Target, regulatory protein RecX from Candidatus Planktophila dulcis: MKTRGVEDDIAQAVVFRLQETGLVNDREFAAAWATSRHSHKKLSKRIIAGELRQKGVTQEQIDEALDGIDDESEYRVAFDLGFKKYNTMSRLEPDVQIRRIQSLLARKGFNFTIISRVLRELDLVNN

Starting binder, a 63-residue minibinder: SFEEFLRKIGLSDRQVDIFEDLVEELKGYDRSEVEEFLEFLLERFKNNKKIKKVIRIIMEELQ

The two are predicted to dock like this:
């Protein structure tokens, strides 16, 4: 069996077909997409908003879809990513660890406040 | 059959074809991960009876 991004590939496969068949409208699609991308692909609200905009969803419906992702949920996703990355770098100097975690989280669209909080919780930076 | 169940709830031939293709694609993924995601969608769409019926029919076909 080929290994794919299981959560992400499944969500794309199912949610796109619900939209394609007309069983969900744009509002319902945006909400299901946002929740799926955040929970399974670990994307920030900013990246998800860009994805929905590229798919032609109106800004109003984007805002509604993202309203269900609170600040603590977004932090928790970012921390899980940072912690997983941190555990692959036990032999690296702290400044290298910091730069690579920052780069990863920035690429996923998390803001500076969230990234800084992750680094503090990983004990990589001083309060 | 899968087609008959979908037609019974009012899906067109085109909609049935789309979901047949979906089922074949889903068979290429890990069974438990697919089932967990479909359960997530049942909760997400708990107020939409038609979508829930479609999801349940898909889940039955994947067993």
């Amino acid at each position: 069996m080929k290994t794919r991004g299981v959560e992400d590939d499944i969500a794309q496969a199912v949610v796109f077909r619900l939209q394609e068949t007309g069983l969900v409208n744009d509002r319902e699609f945006a909400a299901a997409w946002a929740t799926s991308r955040h929970s399974h692909k670990k994307l920030s609200k900013r990246i998800i908003a860009g994805e929905l905009r590229q798919k032609g969803v109106t800004q109003e419906q984007i805002d509604e879809a993202l309203d269900g992702i609170d600040d603590e949920s977004e932090y928790r996703v970012a921390f899980d990513l940072g912690f997983k990355k941190y555990n692959t770098m036990s032999r690296l100097e702290p400044d290298v660890q910091i730069r690579r975690i920052q780069s990863l989280l920035a690429r996923k669209g998390f803001n500076f406040t969230i990234i800084s909080r992750v680094l503090r919780e990983l004990d990589l930076v001083n309060n | 059959s899968f087609e008959e169940f979908l037609r019974k709830i009012g899906l067109s031939d085109r909609q049935v074809d789309i979901f047949e293709d979906l089922v074949e694609e889903l068979k290429g993924y890990d069974r438990s991960e697919v089932e967990e995601f479909l359960e997530f969608l049942l909760e997400r769409f708990k107020n939409n009876k038609k979508i829930k019926k479609v999801i349940r029919i898909i889940m039955e076909e994947l067993q």

The site spans the target's helical stretches Asp9–Thr21 and Glu28–His40, plus loop residues Leu23 and Val24. All structures and outcomes here come from computation, not experiment. Substitutions always refer to the binder.

## Candidate 1

Problem: Are K27R and Y29W predicted to make the binder hold RecX more or less avidly?

Solution: About equally avidly, so neither is kept. Binder position 27, in helix 2, makes no lasting contact either way. In the following loop, Tyr29 touches target Ile10, while the larger tryptophan also reaches target Arg4 and Asp9, without evident benefit.

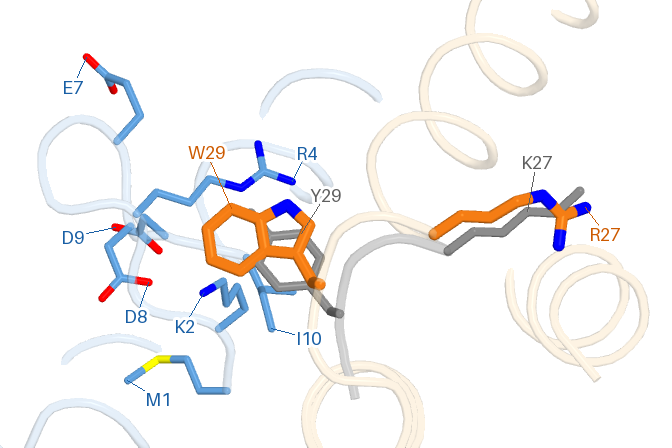
Y29W and K27R near target Arg4, Asp9 and Ile10, with old side chains gray, new ones orange and target residues blue. The close-ups each come from a single predicted structure, whose polar contacts are dashed; the text counts only contacts that most of the models share.

## Candidate 2

Problem: Do L26A and R44Q improve predicted binding?

Solution: No, it is neither better nor worse, and both are dropped. Shortening helix 2's Leu26 gives up target Val14 and only grazes Ile10. In helix 3, glutamine trades Arg44's contact with target Ala31 for Ala32 and Thr35. Neither original side chain seems essential.

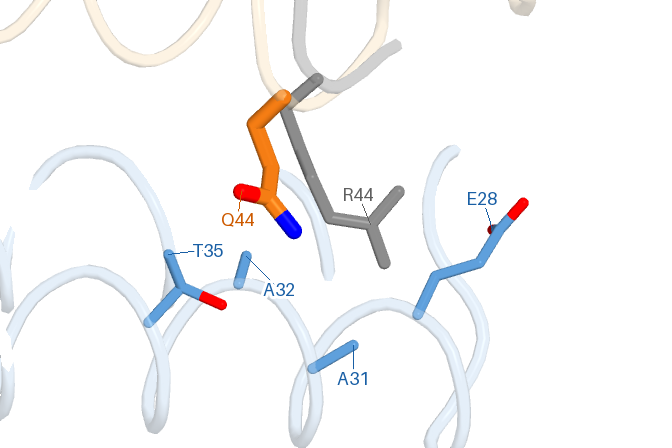
R44Q beside target Ala31, Ala32 and Thr35.

## Candidate 3

Problem: Do L26V and K50G leave the target more firmly bound in the model?

Solution: No, far less firmly, and both are discarded. Binder Leu26 rests on target Val14 and helix 4's Lys50 on target Leu23, but this candidate cannot be placed reliably. Since alanine is tolerated at 26, lost bulk is an unlikely explanation. Valine and glycine may instead destabilize their helices.

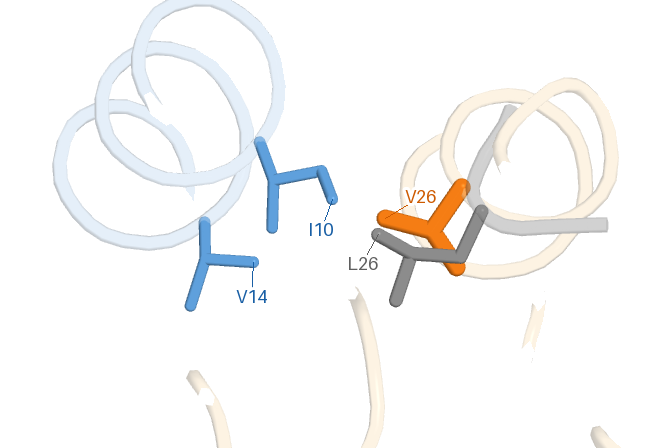
L26V near target Ile10 and Val14.

## Candidate 4

Problem: Is E25S with F45E a predicted upgrade?

Solution: No, a large downgrade, so neither stays. The binding geometry becomes uncertain. Serine cannot reproduce the salt bridge from helix 2's Glu25 to target Arg17, and glutamate puts charge where helix 3's Phe45 covers nonpolar target Leu18, Val24 and Ala32. Either could be responsible.

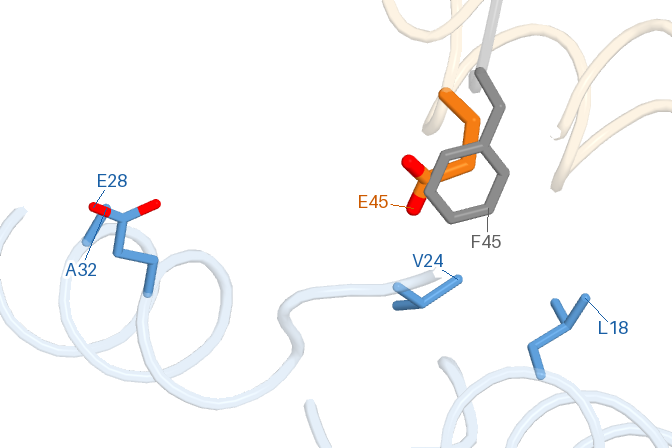
F45E among target Leu18, Val24 and Ala32.

## Candidate 5

Problem: Do F19W and Y29Q strengthen computed binding?

Solution: No, it gets much weaker, and both are rejected. No dependable complex emerges. Tryptophan may crowd the space that helix 2's Phe19 fills against target Leu18, Thr21 and Leu23, while glutamine removes the ring beside target Ile10.

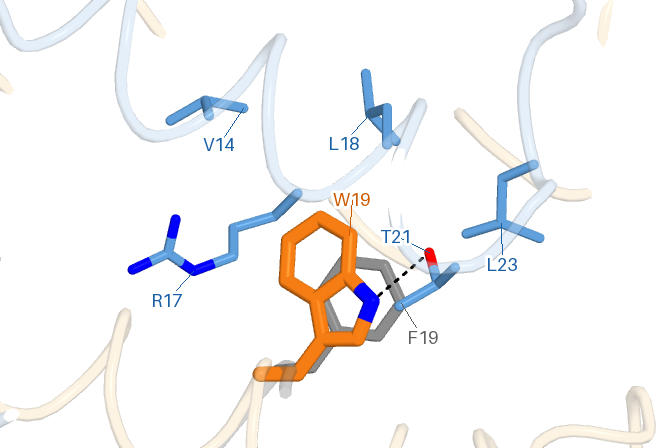
F19W beside target Leu18, Thr21 and Leu23.

## Candidate 6

Problem: Is binding expected to be more or less avid with V34A and K50N?

Solution: About equally avid, so the starting design stays. In helix 3, alanine merely brushes target Ile10, which Val34 contacts, and binder Asn50 lets go of target Leu23. Both original contacts appear dispensable.

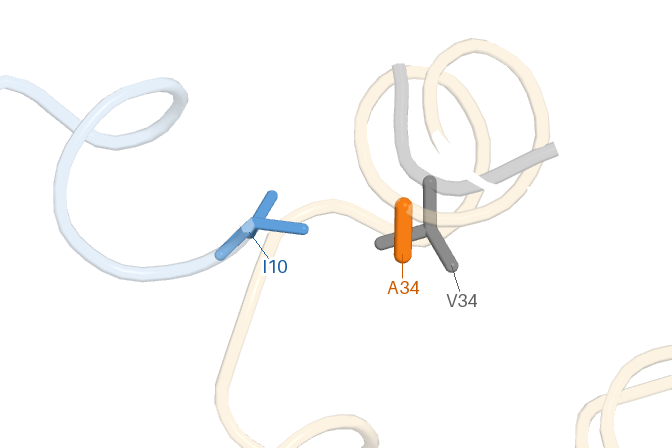
V34A beside target Ile10.

## Candidate 7

Problem: Do L22F and G28D represent a predicted improvement?

Solution: No, a regression, and neither is kept. Phenylalanine retains Leu22's contacts with target Ala13, Val14 and Arg17, and binder position 28 stays out of contact. However, helix 2 neighbors Ile18, Phe19 and Leu26 lose target Arg17, Leu18 and Val14, respectively. The ring may wedge the helices apart, though replacing a helix-ending glycine could also cost.

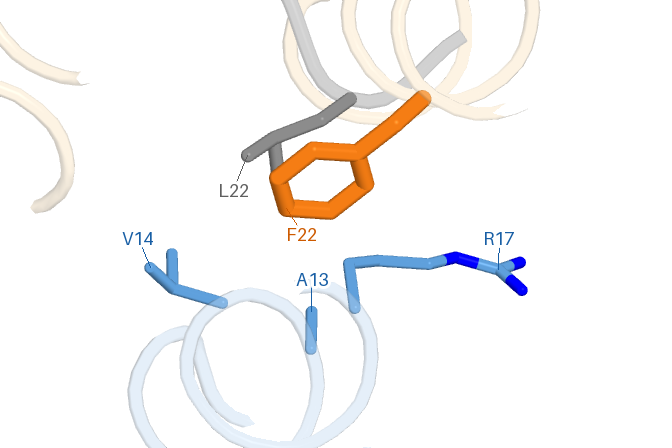
L22F against target Ala13, Val14 and Arg17.

## Candidate 8

Problem: Is the target modelled as more firmly bound with I18V and E33L?

Solution: No, about as firmly, and both are set aside. Valine preserves Ile18's contacts with target Arg17, Glu20 and Thr21. In helix 3, Glu33 skims target Ile10, whereas leucine meets Val6. That nonpolar gain may be offset as binder Phe37 loses target His40 and binder Glu36 nears the like-charged target Glu7.

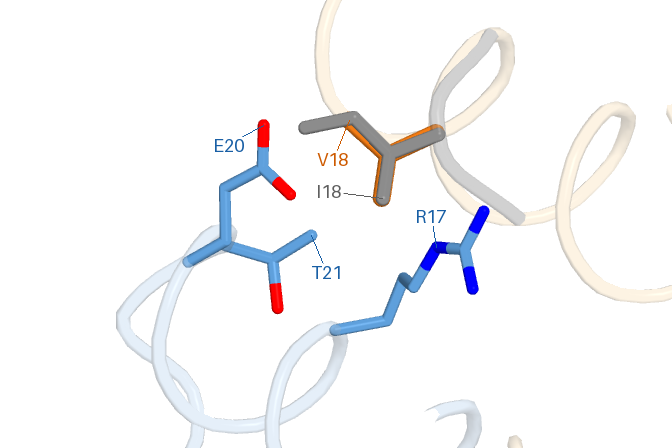
I18V beside target Arg17, Glu20 and Thr21.

## Candidate 9

Problem: Is F45M with I51T a computed upgrade?

Solution: More of a sidegrade, so neither is adopted. Of Phe45's target partners, methionine keeps Val24 but loses Leu18 and Ala32. In helix 4, Ile51 leans on target Leu23; threonine instead touches Leu18 and hydrogen-bonds to Leu23's backbone, a bond binder Asn48 also gains. These additions may compensate for the missing ring.

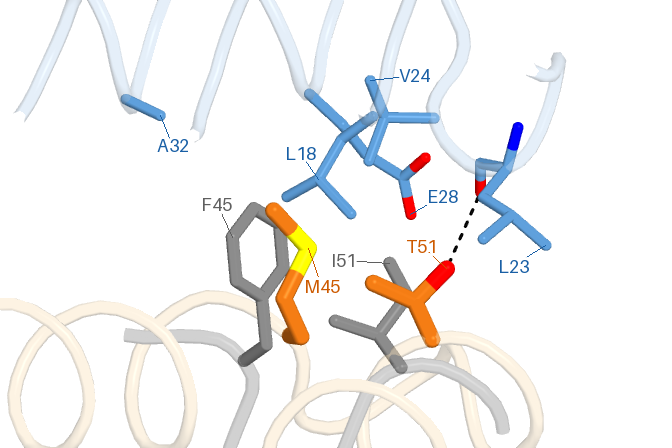
I51T and F45M around target Leu18, Leu23 and Val24.

## Candidate 10

Problem: Do V34K and I51E strengthen predicted binding?

Solution: No, it weakens sharply, and both are dropped. The model finds no trustworthy arrangement. Binder Val34 and Ile51 face target Ile10 and Leu23 and tolerate alanine and threonine, so charge against nonpolar surface is a plausible cause.

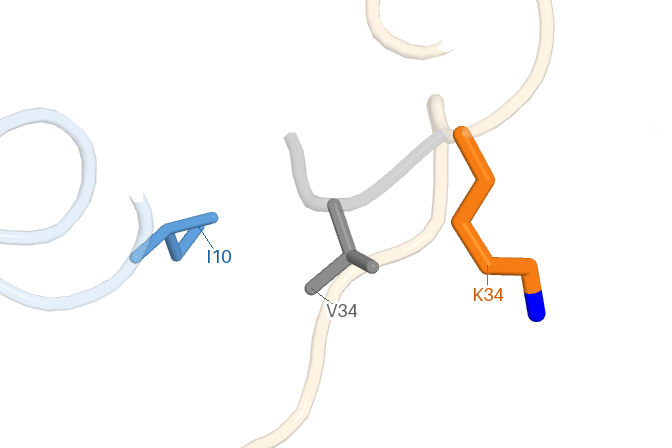
V34K near target Ile10, laid onto the earlier design's pose.

## Candidate 11

Problem: With Y29W and F40I, is predicted binding more or less avid?

Solution: More avid, making this the best design so far. Binder Trp29 extends beyond target Ile10 to Asp8 and Asp9, although binder Val34 loses Ile10. In helix 3, isoleucine exchanges Phe40's contact with target Thr35 for Ser39 and His40, perhaps fitting that helix more snugly. Y29W brings no gain alongside K27R, which hints at F40I or the combination without isolating either.

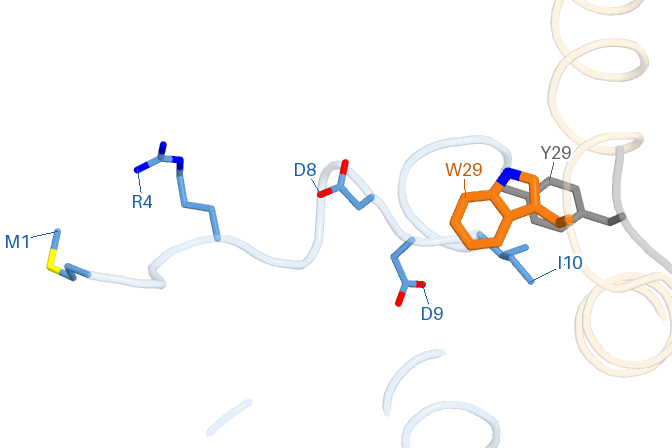
Y29W beside target Asp8, Asp9 and Ile10.

## Candidate 12

Problem: Do F19Y and R44F improve computed binding over the best design so far?

Solution: Yes, an improvement, and both carry forward. Tyrosine keeps Phe19's contacts with target Leu18, Thr21 and Leu23 and adds a hydrogen bond to Thr21. Binder Arg44 at this stage touches target Thr35, whereas phenylalanine also covers Ala31 and Ala32, small residues that suit a flat ring. Binder Glu33 also gains a backbone hydrogen bond with target His40. Either substitution could supply the benefit.

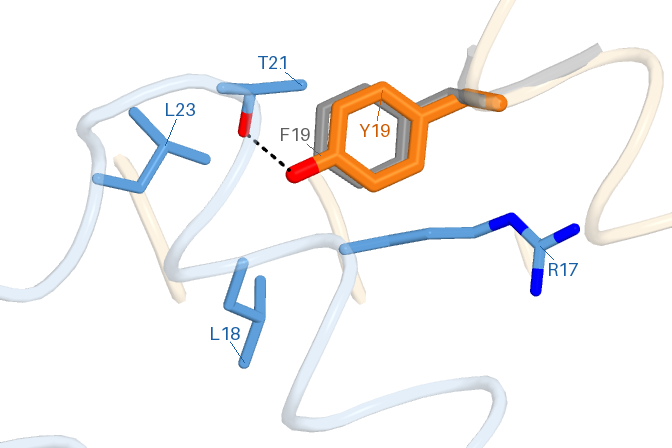
F19Y beside target Leu18, Thr21 and Leu23.

## Candidate 13

Problem: Are L22I and F37P expected to hold the target more firmly?

Solution: No, far less firmly, so neither stays. The binder's placement becomes unreliable. Binder Phe37 spans target Ile10, Ala11, Val14, Ser36 and His40; proline removes that ring and probably distorts helix 3. Isoleucine's branching may also fit poorly where Leu22 meets target Val14.

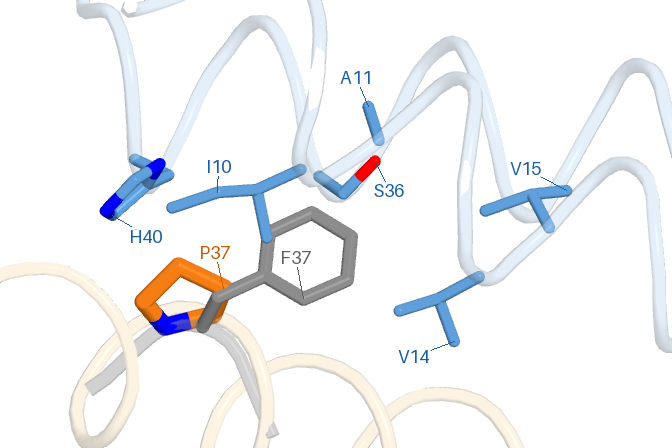
F37P near target Ile10, Val14, Ser36 and His40, laid onto the earlier design's pose.

## Candidate 14

Problem: Is Y19L with L22A a predicted upgrade?

Solution: No, a downgrade, and both are discarded. Binder Leu19 still touches target Thr21 but loses the hydrogen bond, along with Leu18 and Leu23. Binder Ala22 keeps target Arg17 while releasing Ala13 and Val14. The smaller side chains probably underfill the interface, despite new contacts elsewhere on helix 2.

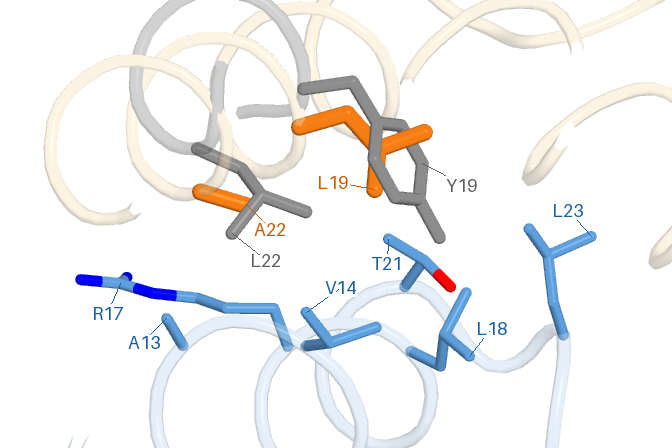
Y19L and L22A facing target Val14, Arg17, Leu18 and Thr21.

## Candidate 15

Problem: Do E25K and L41A strengthen modelled binding?

Solution: No, it becomes far weaker, and neither is kept. No convincing complex is found. Lysine replaces Glu25's attraction to target Arg17 with likely repulsion, while trimming helix 3's Leu41 could leave a cavity over target Val14.

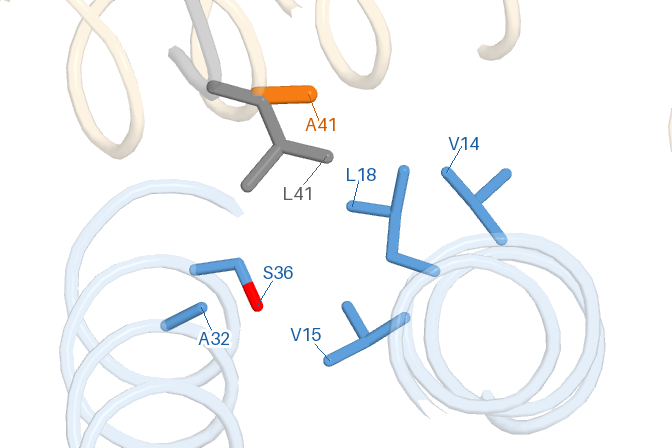
L41A near target Val14 and Leu18, laid onto the earlier design's pose.

## Candidate 16

Problem: Are Y19L and E25W predicted to bind more or less avidly?

Solution: Far less avidly, so both are rejected. Binder Leu19 again retains only target Thr21. Tryptophan abandons the salt bridge to target Arg17 for contacts with Glu7, Ile10 and Ala13, while binder Glu33 and Glu36 lose target His40. Every replacement of Glu25 accompanies a large drop, suggesting the bridge matters, though none is tested alone.

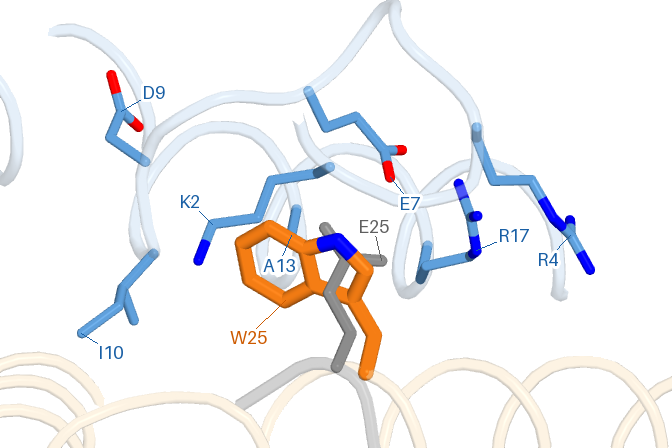
E25W near target Glu7, Ile10, Ala13 and Arg17.

## What the target wants

Candidate 12, carrying F19Y, Y29W, F40I and R44F, is best overall, with a confidently modelled interface and far better predicted binding than the start.

Final binder: SFEEFLRKIGLSDRQVDIYEDLVEELKGWDRSEVEEFLEILLEFFKNNKKIKKVIRIIMEELQ

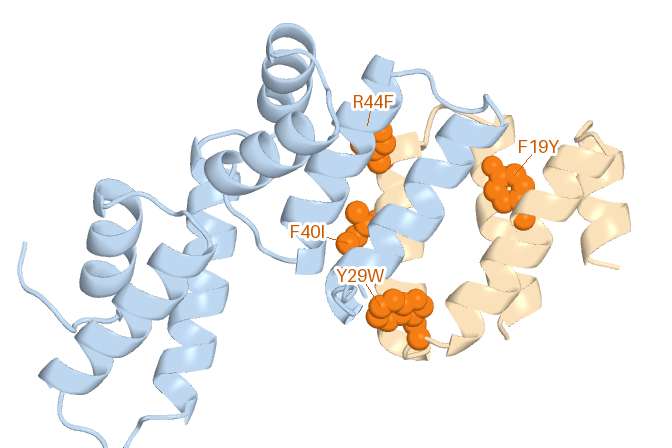
The final complex, with the target pale blue, the binder pale orange and side chains that differ from the start as orange spheres.

The predictions favor nonpolar cover for target Val14 and Leu18, supplied by binder Leu22, Phe37, Leu41 and Phe45, although methionine at 45 is tolerated alongside Thr51. They favor an acid at binder position 25 facing target Arg17, and tyrosine at 19, combining a ring with a hydrogen bond to target Thr21. Binder Trp29 beside target Ile10, with Ile40 and Phe44 along the target's Ala31–His40 stretch, completes the preferred surface.

Binder positions 18, 26, 34 and 50 accept some smaller side chains. The predictions discourage charge at 34, 45 and 51, glycine or proline within the helices, and reshaping Leu22, though all these lessons rest on paired substitutions.